Target, a DUF86 domain-containing protein: MSKKGREITDYLNDILGSINDVKEFVSGMTYDAFAADKKTVNAVIRSLEVLGEATKHVPASFRNRHPNIPWNKMAGMRDVLIHDYMGVDLKTVWKVAQERLPEIKPLVEGVVSEKGNE

Starting minibinder, 70 residues: MKISEKYLRKRFERKLKRRIKFNVWFADFQNSKGDKPIDPKDKKKIYKKILKKYLKKEDKLYKKFLKRYQ

Folding the sequences together gives this model.
Amino acid sequence: MSKKGREITDYLNDILGSINDVKEFVSGMTYDAFAADKKTVNAVIRSLEVLGEATKHVPASFRNRHPNIPWNKMAGMRDVLIHDYMGVDLKTVWKVAQERLPEIKPLVEGVVSEKGNE
Amino acid sequence: MKISEKYLRKRFERKLKRRIKFNVWFADFQNSKGDKPIDPKDKKKIYKKILKKYLKKEDKLYKKFLKRYQ
Repeated sequence: MSKKGREITDYLNDILGSINDVKEFVSGMTYDAFAADKKTVNAVIRSLEVLGEATKHVPASFRNRHPNIPWNKMAGMRDVLIHDYMGVDLKTVWKVAQERLPEIKPLVEGVVSEKGNE
Repeated sequence: MKISEKYLRKRFERKLKRRIKFNVWFADFQNSKGDKPIDPKDKKKIYKKILKKYLKKEDKLYKKFLKRYQ
């Protein structure tokens, strides 16, 4: 019988899902193709907003145990994006998608594995 | 001096300031370790680079901004 309540691992998996979605959305693209594709740009931005919202649900006590993960910055991402969507620097969004999120992914995966073993 | 020009210039400067702030925030997220802010020396370099980029484009960006009010 599956548990219906939301647990920390549910939010961690939502974070991972958002990262994986961004990877999929930009897969095989050049920056120029990405920048010209409004649908893909919007999908990436929305995935970053989902990542930020999921991060807000991870308790501070849990976040404090994993200081290598940029929890506060991830949680703040939604607030920044929804207030300044017209000012988005697509080159910076592209670097986040291509470089920063792949760096964060294994850190979050490690946290999920630790939680599952406990 | 026309009031409408002063008003539009003020609005443009607010929009530009937010865009610079957003890009500095994203650069911090991109380059930081955990929630630690990046090294202040590196942050100053990033800020100066972003500021220089937007000052170079300012006239072009302002002309584009003005087209919305034709």

The site is a mostly helical, hydrophobic patch (target M74, M77, V80, V93, V96, I104) rimmed by K73, D89, E99 and R100. The binder's first helix lays F22, W25, F26 and F29 across it, and the following loop brings D35 to target W71, N72 and K73. All structures and outcomes here are computed predictions, untested by experiment. The reference is the best design so far, initially the starting sequence.

Mutant 1 changes F to Y at position 22, D to K at 42 and I to L at 46. Only F22 has a steady partner, target V80. Judged against the reference, the edits confer improved predicted binding. Y22 keeps target V80 and adds H83, while binder F26 gains target L48 and V80. Tyrosine may seat the helix better, though its effect is not isolated. All three edits carry forward.

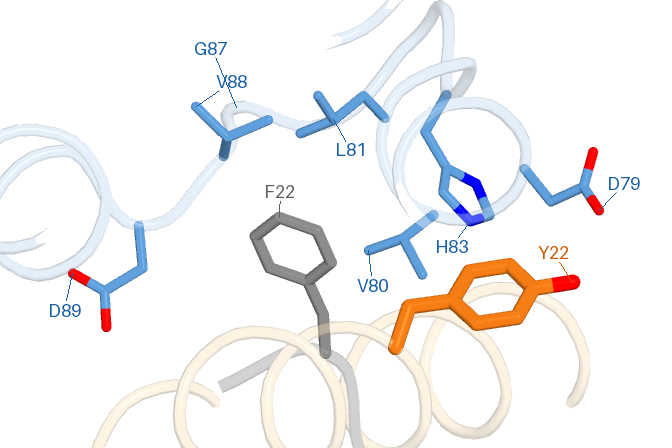
F to Y at position 22 near target V80 and H83, with the old side chain gray, the new orange and target residues blue. In every panel, a dashed line is a polar contact in that particular model; only those that persist from model to model count as bonds in the text.

Mutant 2 changes K to M at position 15 and A to I at 27. K15 has no steady contact, and A27 grazes target T92. This binder is predicted to outbind the reference. I27 rests against target T92 and M15 brushes D84, so a better-filled gap beside T92 may contribute. Both edits are kept.

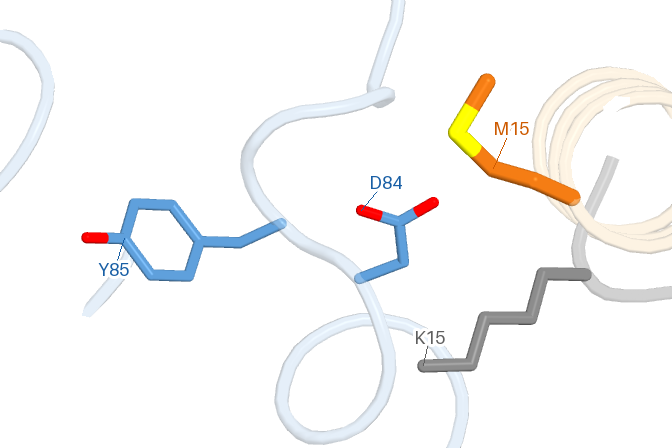
K to M at position 15, near target D84 and Y85.

Mutant 3 changes R to K at position 18, I to L at 27 and D to E at 35. R18 grazes target D84, I27 meets T92, and D35 hydrogen-bonds to the backbone of W71, N72 and K73 and to the N72 side chain. With these applied, modelled binding is reduced, and the reference stands. L27 still meets target T92, but E35 reaches P67 and loses the bonds to the K73 backbone and N72 side chain. Glutamate may be too long here.

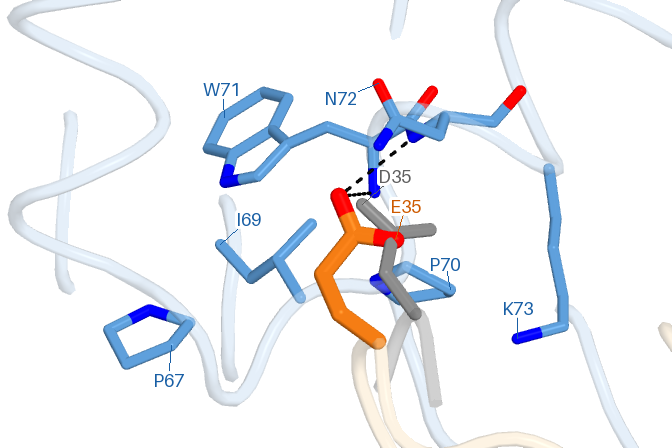
D to E at position 35, near target P67, W71, N72 and K73.

Mutant 4 changes Q to D at position 30 and D to E at 35. Q30 hydrogen-bonds to target V96 and E99, and D35 holds W71 through K73. Against the reference, the pair confers greatly diminished predicted binding and is dropped. No reliable pose emerges. Aspartate at 30 plausibly falls short and repels target E99.

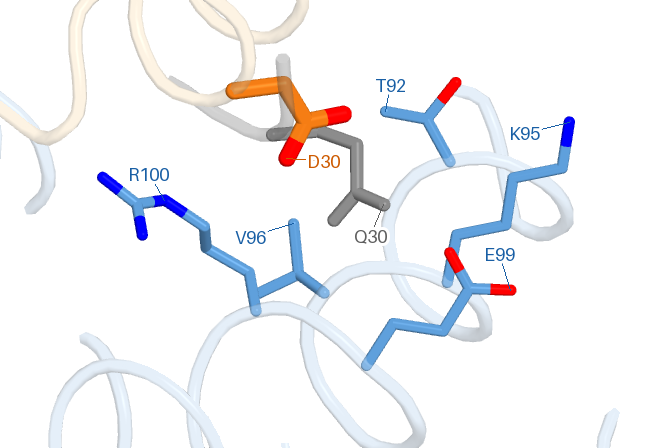
Q to D at position 30, overlaid on the reference pose near target V96 and E99.

Mutant 5 changes R to Y at position 19, Y to Q at 22 and D to F at 35. R19 forms a salt bridge with target D84, Y22 touches V80 and H83, and D35 holds W71 through K73. This binder is predicted to underperform the reference badly and is discarded. Its placement is uncertain, perhaps because polar anchors vanish at both ends of the interface.

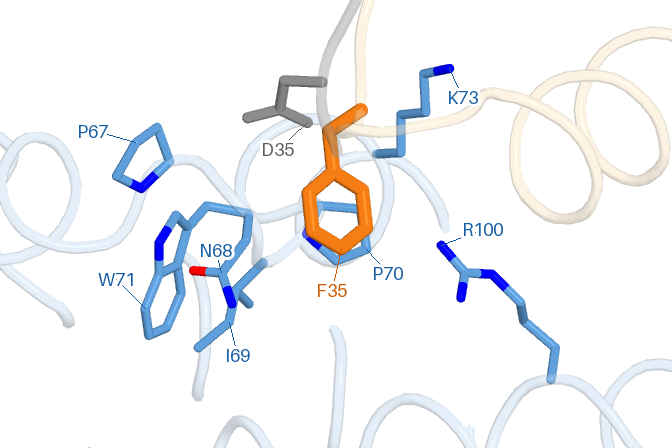
D to F at position 35, overlaid on the reference pose near target P70, W71 and K73.

Mutant 6 changes Y to K at position 22, F to I at 26 and F to Y at 29. Y22 meets target V80 and H83, F26 covers L81, V93 and their neighbors, and F29 sits among M74, M77, V96 and I104. With these applied, expected binding is sharply reduced, and none is kept. The complex has no dependable pose. Burying a hydroxyl at 29 is one possible cost.

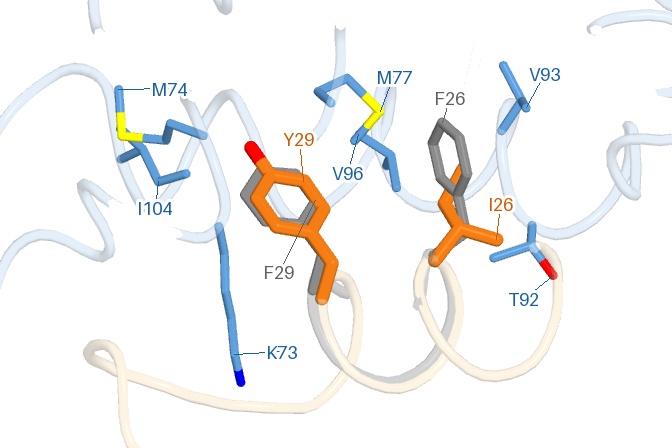
F to Y at position 29 and F to I at 26, near target M74, M77 and V93.

Mutant 7 changes S to W at position 32 and D to I at 35. S32 hydrogen-bonds to target K73 and R100, and D35 to W71 through K73. Relative to the reference, the edits confer much weaker predicted binding and are dropped. The pose is unresolved, but isoleucine cannot accept aspartate's hydrogen bonds, and tryptophan may crowd the loop.

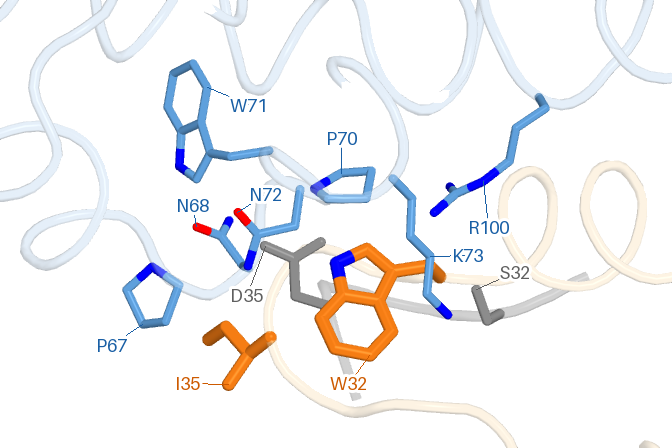
D to I at position 35 and S to W at 32, overlaid on the reference pose near target N72, K73 and R100.

Mutant 8 changes W to K at position 25, F to L at 26 and S to N at 32. W25 lies on target K73, G76 and V80, F26 spans a patch including L48, L81 and V93, and S32 bonds to K73 and R100. This binder is predicted to outbind the reference by a wide margin. K25 touches only target G76, L26 meets T92 and V93, and the N32 backbone bonds to K73. Binder Y22 shifts from target V80 to M77, while M15 and R19 engage target M86. Smaller side chains may let the helix settle differently, though no single edit can be credited. This becomes the reference.

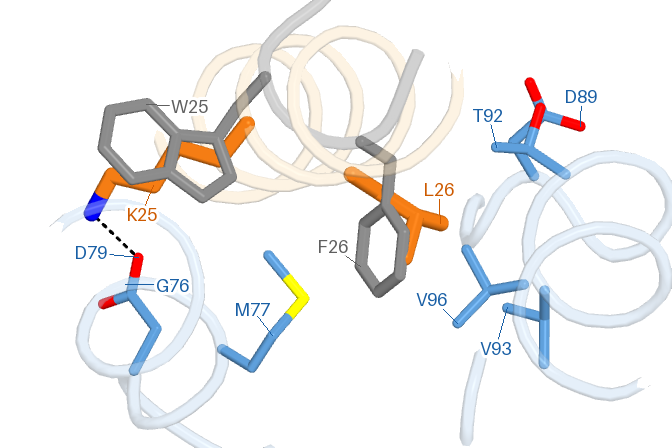
F to L at position 26 and W to K at 25, near target G76, T92 and V93.

Mutant 9 changes D to R at position 28 and G to P at 34. Both old residues hold target K73, D28 by a salt bridge and G34 through its backbone. With these applied, modelled binding is greatly reduced, so the reference stays. Both replacements merely graze target K73, and binder D35 loses bonds to N72 and K73. Charge repulsion and a stiffened loop are likely causes.

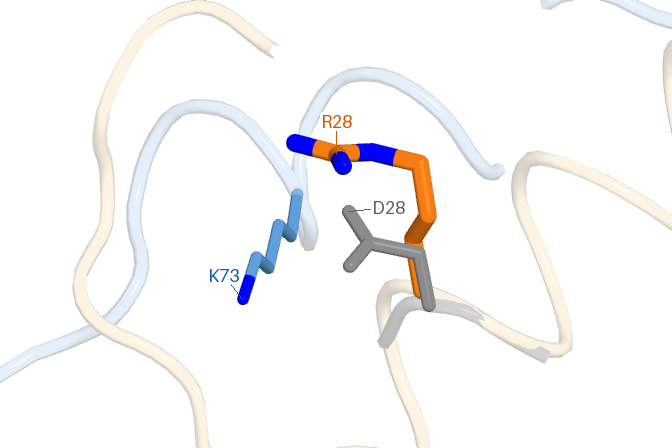
D to R at position 28, near target K73.

Mutant 10 changes R to E at position 18, Q to N at 30 and L to R at 61. R18 touches target V80, Q30 bonds to V96 and E99, and L61, in the second helix, meets M86. Judged against the reference, the edits confer diminished predicted binding and are dropped. E18 loses contact, R61 only brushes target G87, and N30 makes neither hydrogen bond, probably for lack of reach.

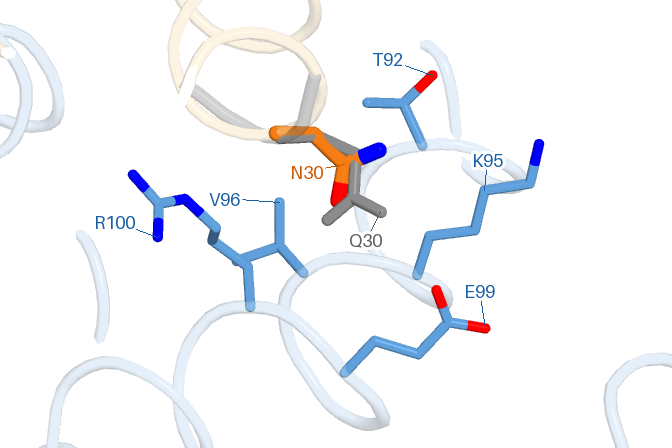
Q to N at position 30, near target T92, V96 and E99.

Mutant 11 changes R to V at position 19, N to R at 23 and Q to D at 30. R19 bonds to the target backbone at M86, N23 at G87 and D89, and Q30 at V96. This binder is expected to fall far below the reference and is set aside. It finds no trustworthy pose, possibly because these bonds depend on side-chain length and polarity.

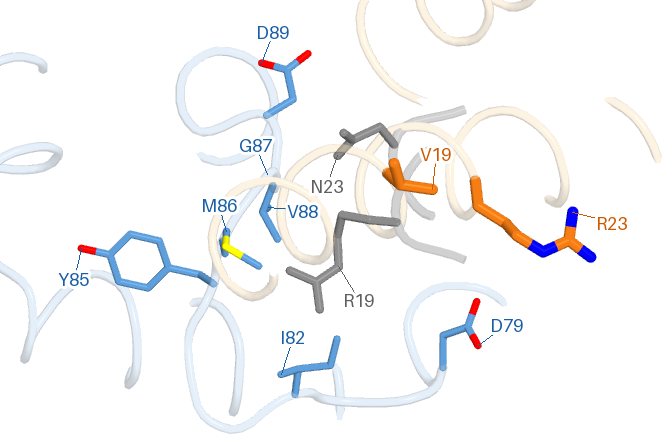
N to R at position 23 and R to V at 19, overlaid on the reference pose near target M86, G87 and D89.

Mutant 12 changes M to F at position 15 and I to Q at 27. M15 rests on target M86, and I27 on T92. With these applied, predicted binding is roughly maintained. Both contacts persist, Q27 adds a hydrogen bond to target D89, and binder F65 replaces L61 against target M86. These positions seem tolerant, but the reference is unchanged.

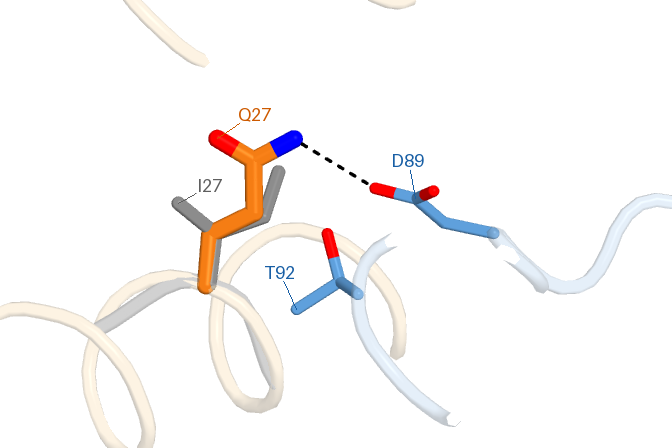
I to Q at position 27, near target D89 and T92.

Mutant 13 changes Y to K at position 22 and D to E at 28. Y22 lies against target M77 and D79, and D28 pairs with K73. Against the reference, the edits confer greatly diminished predicted binding and are discarded. K22 moves to target D79, V80 and I82, E28 loses the salt bridge, and binder N23 releases target G87 and V88. Ring packing and the acid's length may both matter.

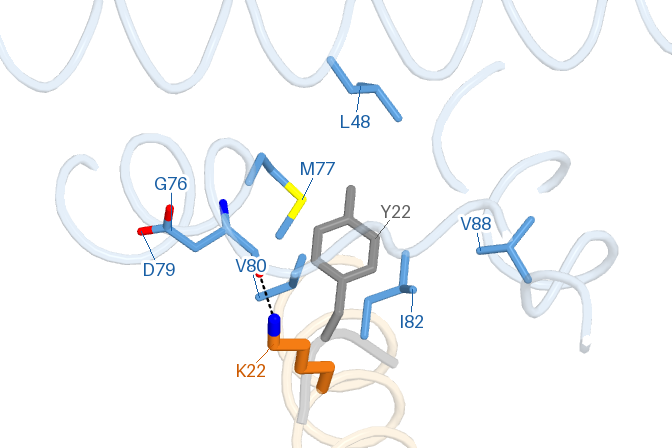
Y to K at position 22, near target M77, D79, V80 and I82.

Mutant 14 changes K to H at position 25 and D to L at 35. K25 touches target G76, and D35 bonds to W71 through K73. This binder is predicted to underperform the reference, which stands. H25 adds contacts with target K73 and M77, whereas L35 simply leans on N68 and P70. The lost loop hydrogen bonds probably outweigh any gain.

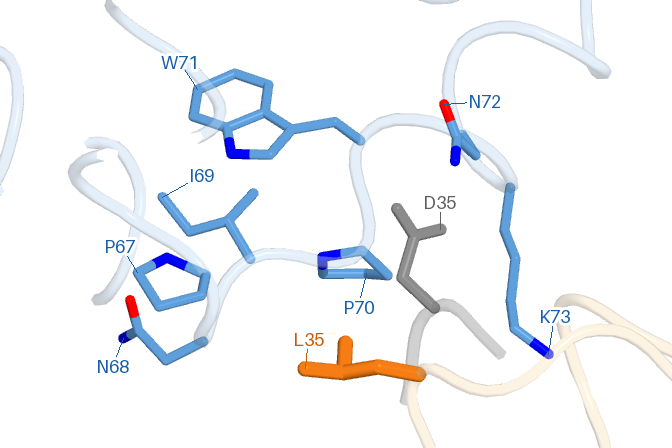
D to L at position 35, near target N68, P70 and N72.

Mutant 15 changes N to F at position 23 and K to N at 25. N23 bonds to the backbone of target G87 and D89, and K25 meets G76. With these applied, computed binding is strongly reduced, and neither is kept. F23 retains only target V88, and N25 skims G76 and M77. The ring's inability to replace those bonds is a plausible cause.

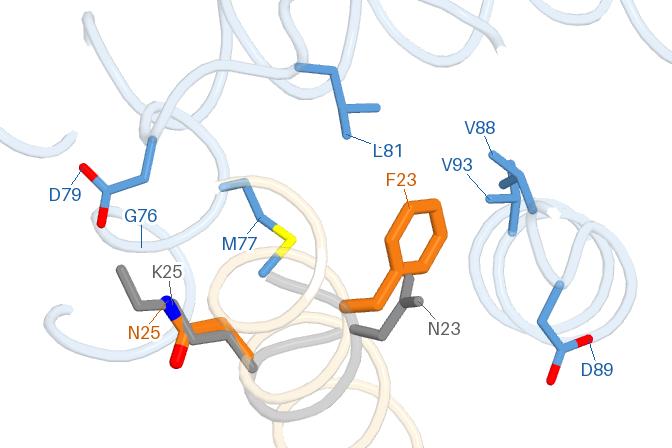
N to F at position 23 and K to N at 25, near target G76, V88 and D89.

Mutant 16 changes L to E at position 26, F to W at 29 and F to W at 65. L26 touches target T92 and V93, F29 fills the pocket by M74 and I104, and F65 grazes M86. Relative to the reference, the edits confer far weaker predicted binding and are dropped. Without a credible pose, a buried charge and an overfilled pocket remain guesses.

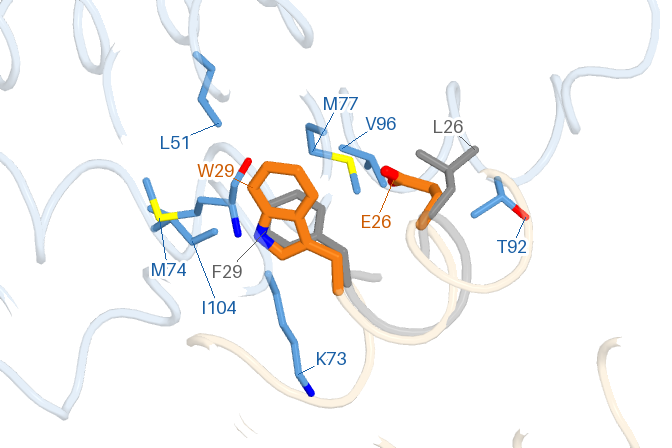
F to W at position 29 and L to E at 26, overlaid on the reference pose near target M74, T92 and I104.

Mutant 17 changes F to V at position 29 and Q to D at 30. F29 occupies that same pocket, and Q30 bonds to target V96 and E99. This binder is predicted to underperform the reference severely and is not kept. It cannot be placed reliably. Valine likely underfills the pocket, though aspartate at 30 accompanies other large losses too.

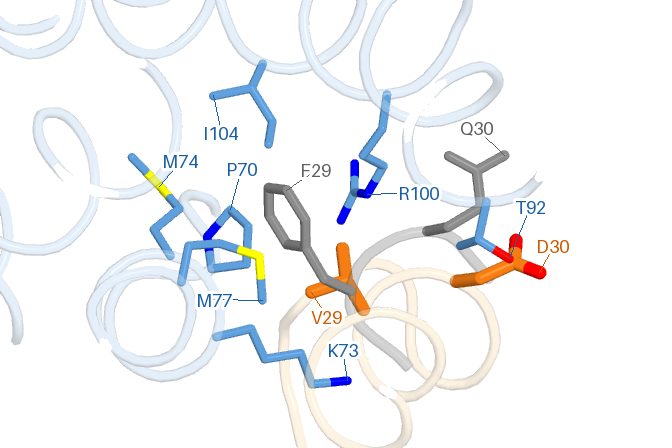
F to V at position 29 and Q to D at 30, overlaid on the reference pose near target M74, M77 and R100.

The best design is mutant 8, which includes the edits of mutants 1 and 2 and has a confidently modelled interface, with predicted binding far better than the start: MKISEKYLRKRFERMLKRRIKYNVKLIDFQNNKGDKPIDPKKKKKLYKKILKKYLKKEDKLYKKFLKRYQ

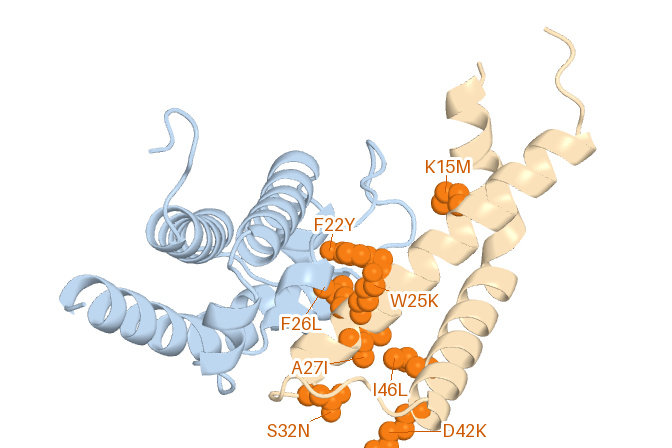
The final complex, target pale blue and binder pale orange, with side chains that differ from the start as orange spheres.

The predictions favor a modest hydrophobic core held by closely fitted polar groups, although grouped edits make each preference an inference. The binder's core has F29 in the target's M74, M77 and I104 pocket, L26 on T92 and V93, and an aromatic Y22 by M77. Around it, R19 and N23 bond to the backbone of the target's M86 to D89 loop, Q30 reaches E99, and the short acids D28 and D35 hold target K73 and the W71 to K73 backbone. Positions 15 and 27 allow some variety, and 25 and 26 need no large rings. The predictions disfavor resizing F29, placing an acid at 26 or 30, shortening Q30, lengthening either aspartate, reversing the charge at 28, and trading N23 or D35 for hydrophobic side chains.